# Editing a helical minibinder against a 4-fold beta flower domain-containing protein

This site on a 4-fold beta flower domain-containing protein is mostly loop, mixing exposed backbone and small polar side chains with hydrophobic ones. A binder must cover the greasy groups while replacing the hydrogen bonds that the polar groups would otherwise make with water.

Target sequence: MLTFYDKNGKPIAYLDDDNESIFLYNGSPVAWLSDDTVYSYSGKVLGWFQDGWIRDLNGNCVFFSDNASGGPAKPAKQAKPARGAKSARPAKGARHARPAKSAKSVSWSILSNDSFFK

Starting 77-residue minibinder: SEIFQTPEFREFQERFVRIMRREKGAAAAAKAERLRRAGDEDANLQLLQFAYDNRAAVRTDPEAFRLLERLVDRVQQ

The predicted pose of the binder on its target:
């Protein structure tokens, strides 16, 4: 399990032990990871997982993990809450075409909270 | 998103171009104007991101700063 923290150090989501499924801490399934690409369950490309960062489509940093390097200064991590009971994952929709990857930014994304997954 | 169809967003765009010209110079104003003119959802998000990265400059216009905070908050909803 790998925790994703927002720009305030709040634990927002985690990569499950399957190294694929991403859940909010309330147990809601919100995304899945294929190589370095983060997909919604509708198949929309949400962003990238690079250098321990979840990045938006324009390369701005949304969430950091413990392994994050090369982004903005990381805040102190807040305590992780207990993980909520997982809801059933929806079926994965057909993947949308991946856009070209933007350059990696050192800026925090304005989407650095759970709205990234919407 | 409906956020980008509001008078608040249009007012922010205009103020932000002026702020960038005054505080950061012609090149920054041109970038803000290109994003404003492009006007699609990605350009509008990039405009807000650019403003957020330059929020110290935006603070020099308190009305623009209030608009920025409200717009970013709405994007995050």
């Amino acid at each position: 399990m790998l925790t994703f923290y927002d720009k305030n150090g709040k634990p927002i989501a985690y990569l499950d032990d399957d190294n694929e499924s991403i859940f909010l801490y309330n147990g809601s399934p919100v995304a899945w990871l294929s190589d370095d690409t983060v997909y919604s369950y509708s198949g929309k490309v949400l962003g990238w997982f690079q250098d321990g960062w979840i990045r938006d489509l324009n390369g701005n940093c949304v969430f950091f993990s413990d392994n994050a390097s090369g982004g903005p200064a990381k805040p102190a991590k807040q305590a992780k809450p207990a993980r909520g009971a997982k809801s059933a994952r929806p079926a994965k929709g057909a993947r949308h075409a991946r856009p070209a990857k933007s350059a990696k930014s050192v800026s925090w994304s304005i989407l650095s909270n759970d709205s990234f997954f919407k | 998103s409906e956020i980008f169809q509001t008078p608040e967003f249009r007012e922010f765009q205009e103020r932000f171009v002026r702020i960038m010209r005054r505080e950061k110079g012609a090149a920054a104003a041109a970038k803000a104007e290109r994003l404003r003119r492009a006007g699609d959802e990605d350009a509008n998000l990039q405009l807000l991101q650019f403003a957020y990265d330059n929020r110290a400059a935006v603070r020099t216009d308190p009305e623009a700063f209030r608009l920025l905070e409200r717009l970013v908050d709405r994007v995050q909803q």

Every structure and binding effect here is computed rather than measured. All edits are in the binder, and each mutant is compared with the parent, the best design so far.

## Val72 to Phe and Val75 to Asp

On helix 4, Val72 rests against target Ile110, while Val75 grazes target Ile110, Leu111 and Ser115. The mutant is a far poorer predicted binder. It has no reliable pose, so contacts cannot show whether bulk or charge is responsible.

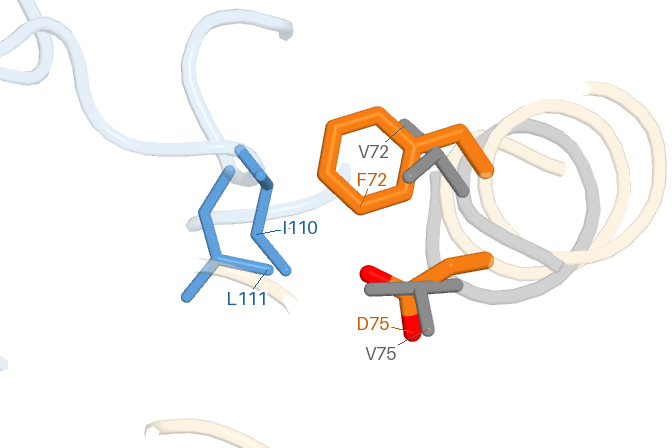
Val72 to Phe and Val75 to Asp are overlaid on the parent's pose, with old side chains gray, new ones orange, and target Ile110 and Leu111 blue. The close-ups each come from a single predicted structure, whose polar contacts are dashed; the text goes by what most predictions agree on, which may be fewer bonds.

## Val75 to Ala and Gln77 to Trp

Val75 lies at the interface's fringe, and the backbone of terminal Gln77 hydrogen-bonds to target Lys118. The calculation strongly disfavors this pair. No dependable complex emerges to explain why.

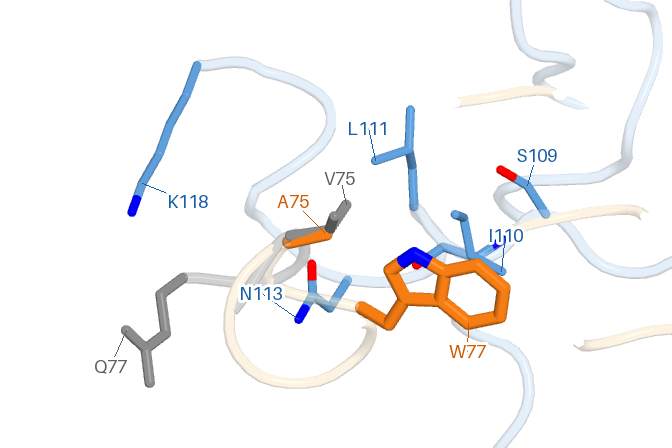
Val75 to Ala and Gln77 to Trp are overlaid on the parent's pose near target Ile110, Leu111 and Lys118.

## Asp53 to Thr and Val75 to Leu

Asp53, on helix 3, brushes target Ser107 and Trp108, and Val75 makes similarly light contact. These edits are predicted to be highly deleterious. The binder's placement becomes uncertain, and neither edit can be singled out.

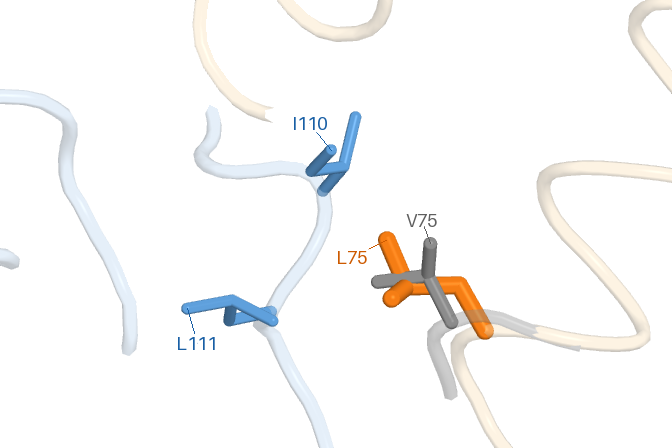
Val75 to Leu appears with target Ile110 and Leu111.

## Leu45 to Val

Leu45, on helix 3, just reaches target Ile110. The modelled interface deteriorates. Valine keeps that faint contact, so the cost may instead come from its beta branching, which suits helices less well.

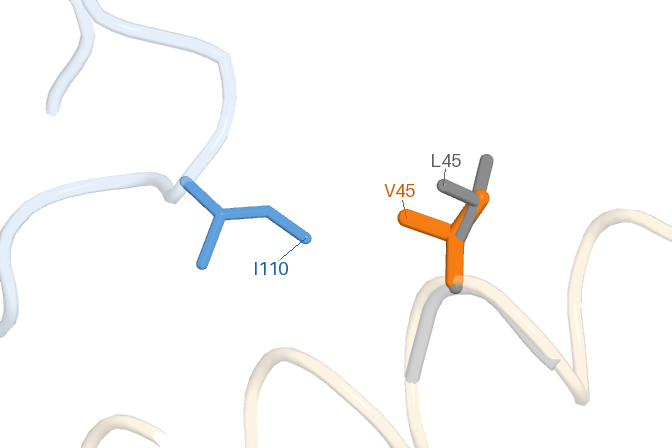
Leu45 to Val appears beside target Ile110.

## Gln76 to Asn

On helix 4, Gln76 hydrogen-bonds to the backbone of target Ile110 and leans on target Asn113, while its own backbone bonds to target Asn113 and Ser115. The mutant is expected to be a much stronger binder and becomes the parent.

Asn76 hydrogen-bonds to the target's backbone at Ile110 and Ser112 and to its Ser112 and Ser115 side chains, while nestling against target Leu111 and Ser112. Being one methylene shorter probably places the amide where this loop offers more partners. That apparently outweighs losing the Asn113 contacts and binder Val72's packing against target Ile110.

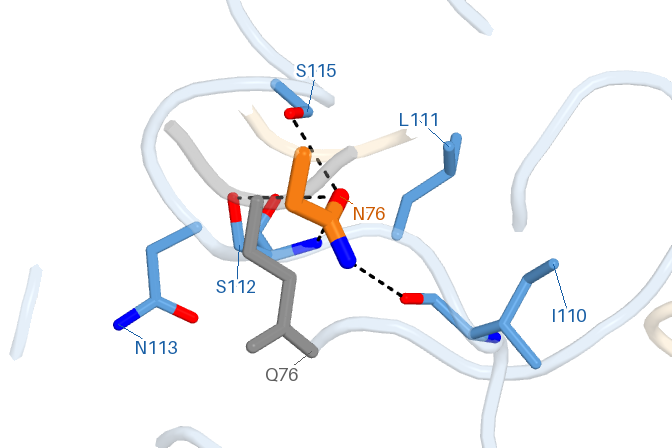
Gln76 to Asn is shown among target Ile110, Leu111, Ser112, Asn113 and Ser115.

## Ala29 to Val and Asn44 to Ser

Neither Ala29 on helix 2 nor Asn44 on helix 3 touches the target consistently. The calculation favors the mutant, and both edits carry forward. The new residues also lack lasting contacts, but binder Val72 again meets target Ile110, perhaps through a shift in helix packing.

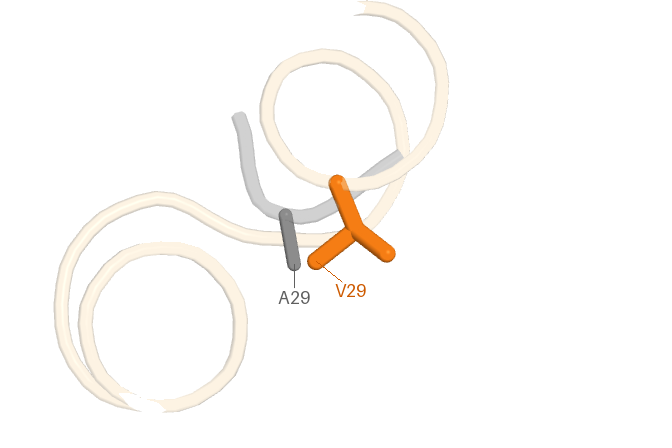
Ala29 to Val is shown with no target residue close enough to draw.

## Asp53 to Leu and Val75 to Thr

In this parent, Asp53 hydrogen-bonds to target Ser107, and Val75 skims target Leu111 and Ser115. A far poorer predicted binder results, without a trustworthy pose. Leucine cannot make aspartate's hydrogen bond, though either edit could be responsible.

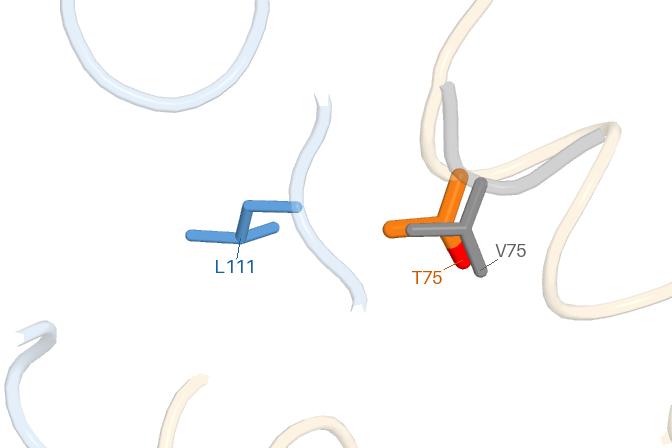
Val75 to Thr appears near target Leu111.

## Glu63 to Val and Asn76 to Gln

Glu63, on helix 4, has no persistent target contact, whereas Asn76 bonds to target Ile110, Ser112 and Ser115. The modelled interface deteriorates sharply. Val63 stays unengaged, Gln76 misses the target's serine side chains, and binder Val72 no longer packs against Ile110. The lost hydrogen bonds are a plausible cause.

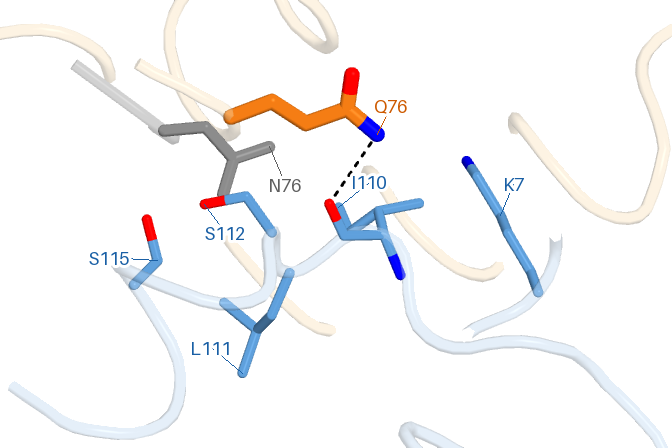
Asn76 to Gln appears with target Ile110, Leu111, Ser112 and Ser115.

## Asp53 to Asn and Asn76 to Gln

Both original residues bond to target serines, Asp53 to Ser107 and Asn76 to Ser112 and Ser115. This mutant is expected to be a much weaker binder. Asn53 keeps its bond, but Gln76 makes a sparser network and binder Asp42 releases target Asn58. The longer amide is the likelier problem, although removing a charge may also matter.

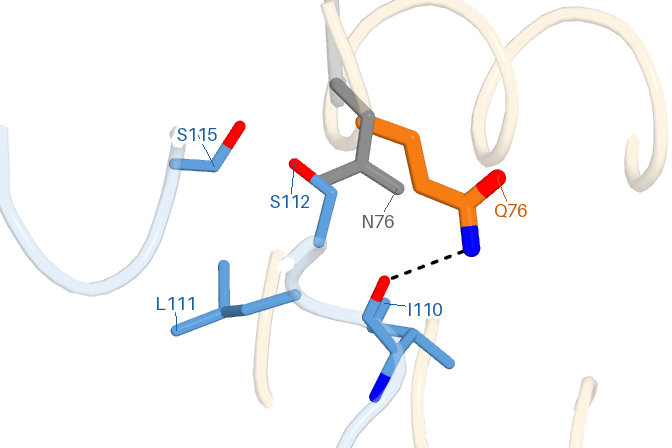
Asn76 to Gln is drawn beside target Ile110, Leu111, Ser112 and Ser115.

## Leu45 to Glu and Asp53 to Asn

Leu45 lightly touches target Ile110, and Asp53 bonds to target Ser107. The pair is strongly disfavored by the calculation. Asn53 retains the bond, while binder Gln77 loses its link to target Lys118. Glu45 brings a charge beside hydrophobic target Ile110 and Leu111, which may be costly.

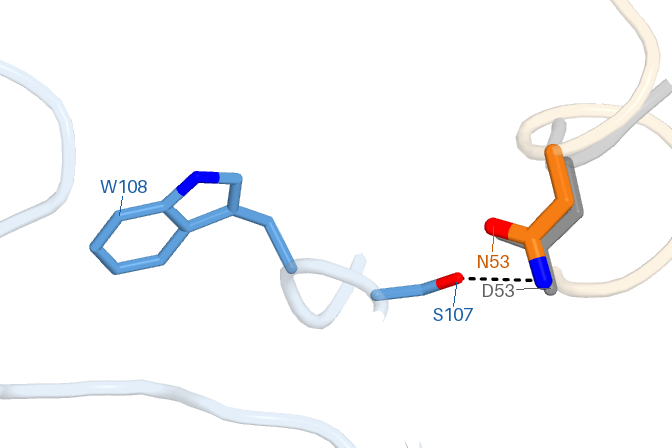
Asp53 to Asn appears with target Ser107 and Trp108.

## Val72 to Ser

Val72 sits against target Ile110. This single edit is predicted to be highly deleterious. Small, polar serine makes no sustained contact, suggesting that Ile110 needs a well-fitting hydrophobic partner here.

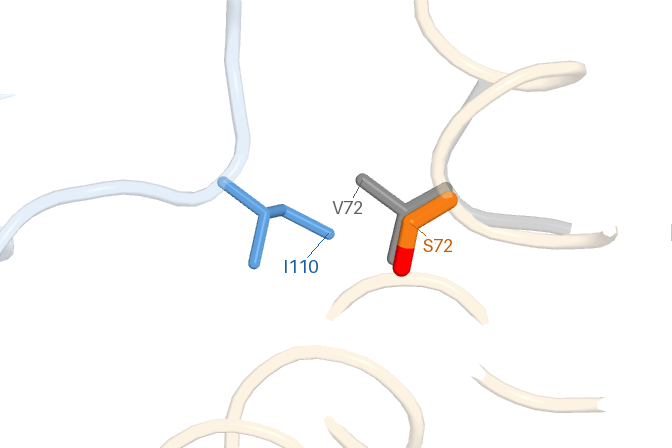
Val72 to Ser is shown beside target Ile110.

## Leu45 to Tyr and Asp53 to Glu

Leu45 grazes target Ile110, while Asp53 hydrogen-bonds to target Ser107. The mutant is a much poorer predicted binder. Tyr45 presses against Ile110 and binder Tyr52 gains a bond to target Lys7, but Glu53 touches Ser107 without bonding. Binder Asp42 and Gln46 also lose their hold on target Asn58, so the larger side chains may displace helix 3.

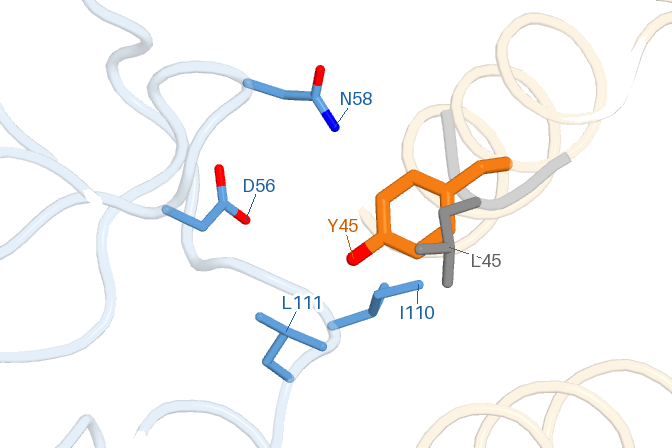
Leu45 to Tyr appears with target Asp56, Asn58, Ile110 and Leu111.

## Asn76 to Gln

Asn76, bonded to target Ile110, Ser112 and Ser115, now changes alone. The modelled interface deteriorates greatly. Gln76 keeps the bond to Ile110's backbone but loses the side-chain bonds to both serines. Binder Leu48 and Val75 replace Val72 against Ile110, apparently without compensating. This edit alone could explain the earlier pairs containing it.

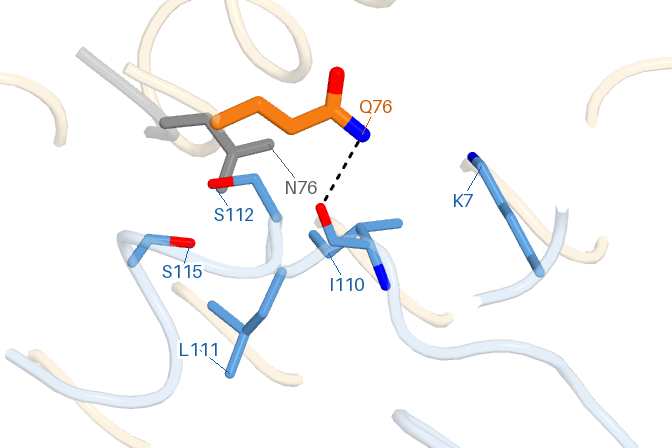
Asn76 to Gln is shown with target Lys7, Ile110, Leu111, Ser112 and Ser115.

## Val29 to Ala and Asp42 to Leu

Val29 lies away from the target, while Asp42, on helix 3, hydrogen-bonds to target Asn58. The mutant is a better predicted binder and becomes the parent.

Leu42 settles against target Leu57 and Pro99 and bonds to Asn58 through its own backbone. Binder Gln46 gains a bond to target Asn60, while binder Gln77 loses its bond to target Lys118. Covering the hydrophobic patch probably drives the gain, though the two edits are not separated.

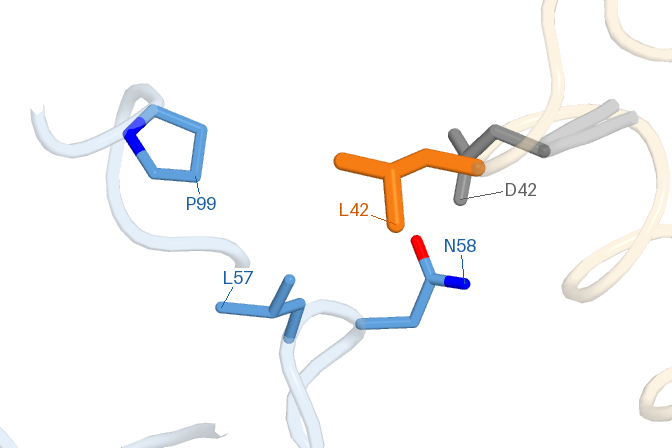
Asp42 to Leu appears among target Leu57, Asn58 and Pro99.

## Gln46 to Asp

Gln46 lies against target Asn58 and hydrogen-bonds to target Asn60. The edit is predicted to be roughly neutral, and the parent stays. Asp46 keeps the packing without the bond, suggesting that this bond adds little.

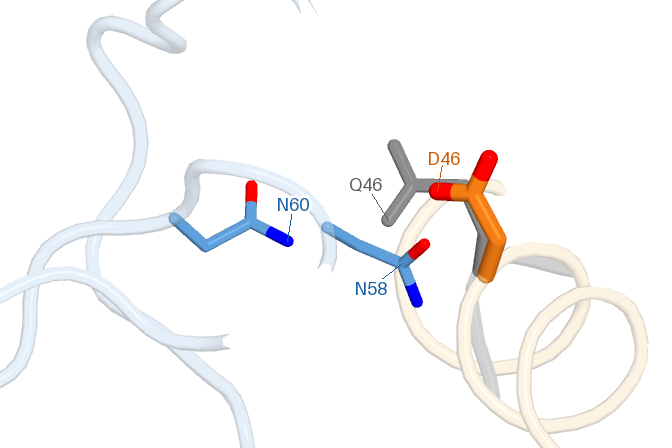
Gln46 to Asp is drawn with target Asn58 and Asn60.

## Gln46 to Leu and Gln77 to Tyr

Gln46 contacts target Asn58 and Asn60, while Gln77 now only brushes target Lys118. The calculation heavily disfavors the mutant. Leu46 keeps only the Asn58 contact, Tyr77 remains marginal, and binder Leu45 gains packing against target Ile110 and Leu111. These changes do not explain so large an effect.

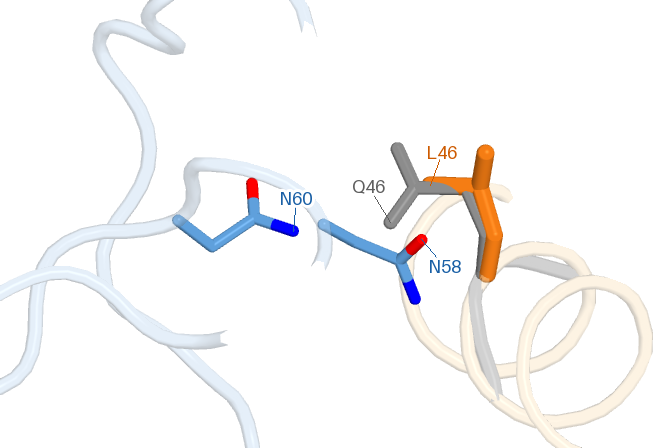
Gln46 to Leu appears beside target Asn58 and Asn60.

## Leu42 to Asp and Asn76 to Gln

Leu42 covers target Leu57 and Pro99, and Asn76 bonds to target Ile110, Ser112 and Ser115. Restoring both starting residues is expected to give a much weaker binder. Asp42 has no stable partner, Gln76 moves to target Asn113, and binder Gln46 loses its bond to target Asn60. Both helices appear to lose an anchor.

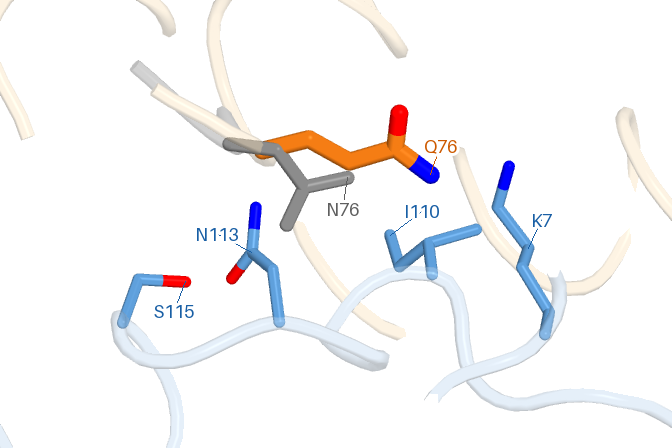
Asn76 to Gln appears near target Ile110, Asn113 and Ser115, with the parent overlaid on the mutant's pose.

## What this target wants from a binder

The best design carries Asp42 to Leu, Asn44 to Ser and Gln76 to Asn. It is a far better predicted binder than the start, with a confidently modelled interface.

Final sequence: SEIFQTPEFREFQERFVRIMRREKGAAAAAKAERLRRAGDELASLQLLQFAYDNRAAVRTDPEAFRLLERLVDRVNQ

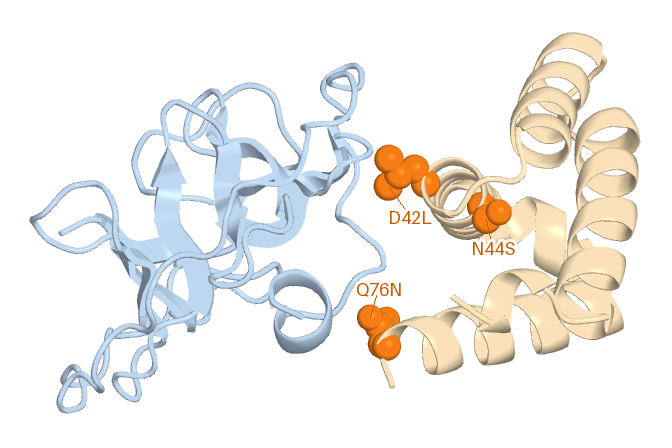
The final complex shows the target in pale blue and the binder in pale orange, with side chains that differ from the start as orange spheres.

The predictions most clearly favor a short amide at binder position 76, bonding to the target loop from Ile110 to Ser115, and a compact hydrophobic residue at 72 against target Ile110. They also support leucine at 42, over target Leu57 and Pro99. Binder Ser44 is retained, but its own contribution is unresolved.

On helix 3, binder Gln49 bonds to the backbone of target Trp108 and Ile110, and binder Tyr52 covers Ile110, though neither is tested by an edit. Binder Asp53 supplies a short polar partner for target Ser107, and position 46 accepts glutamine or aspartate.

In the binder, the predictions argue against glutamine at 76, serine at 72 and valine at 45, where leucine remains preferred. Val75 also merits caution despite its light contact: every mutant that changes it lacks a reliable pose, although each carries a second edit.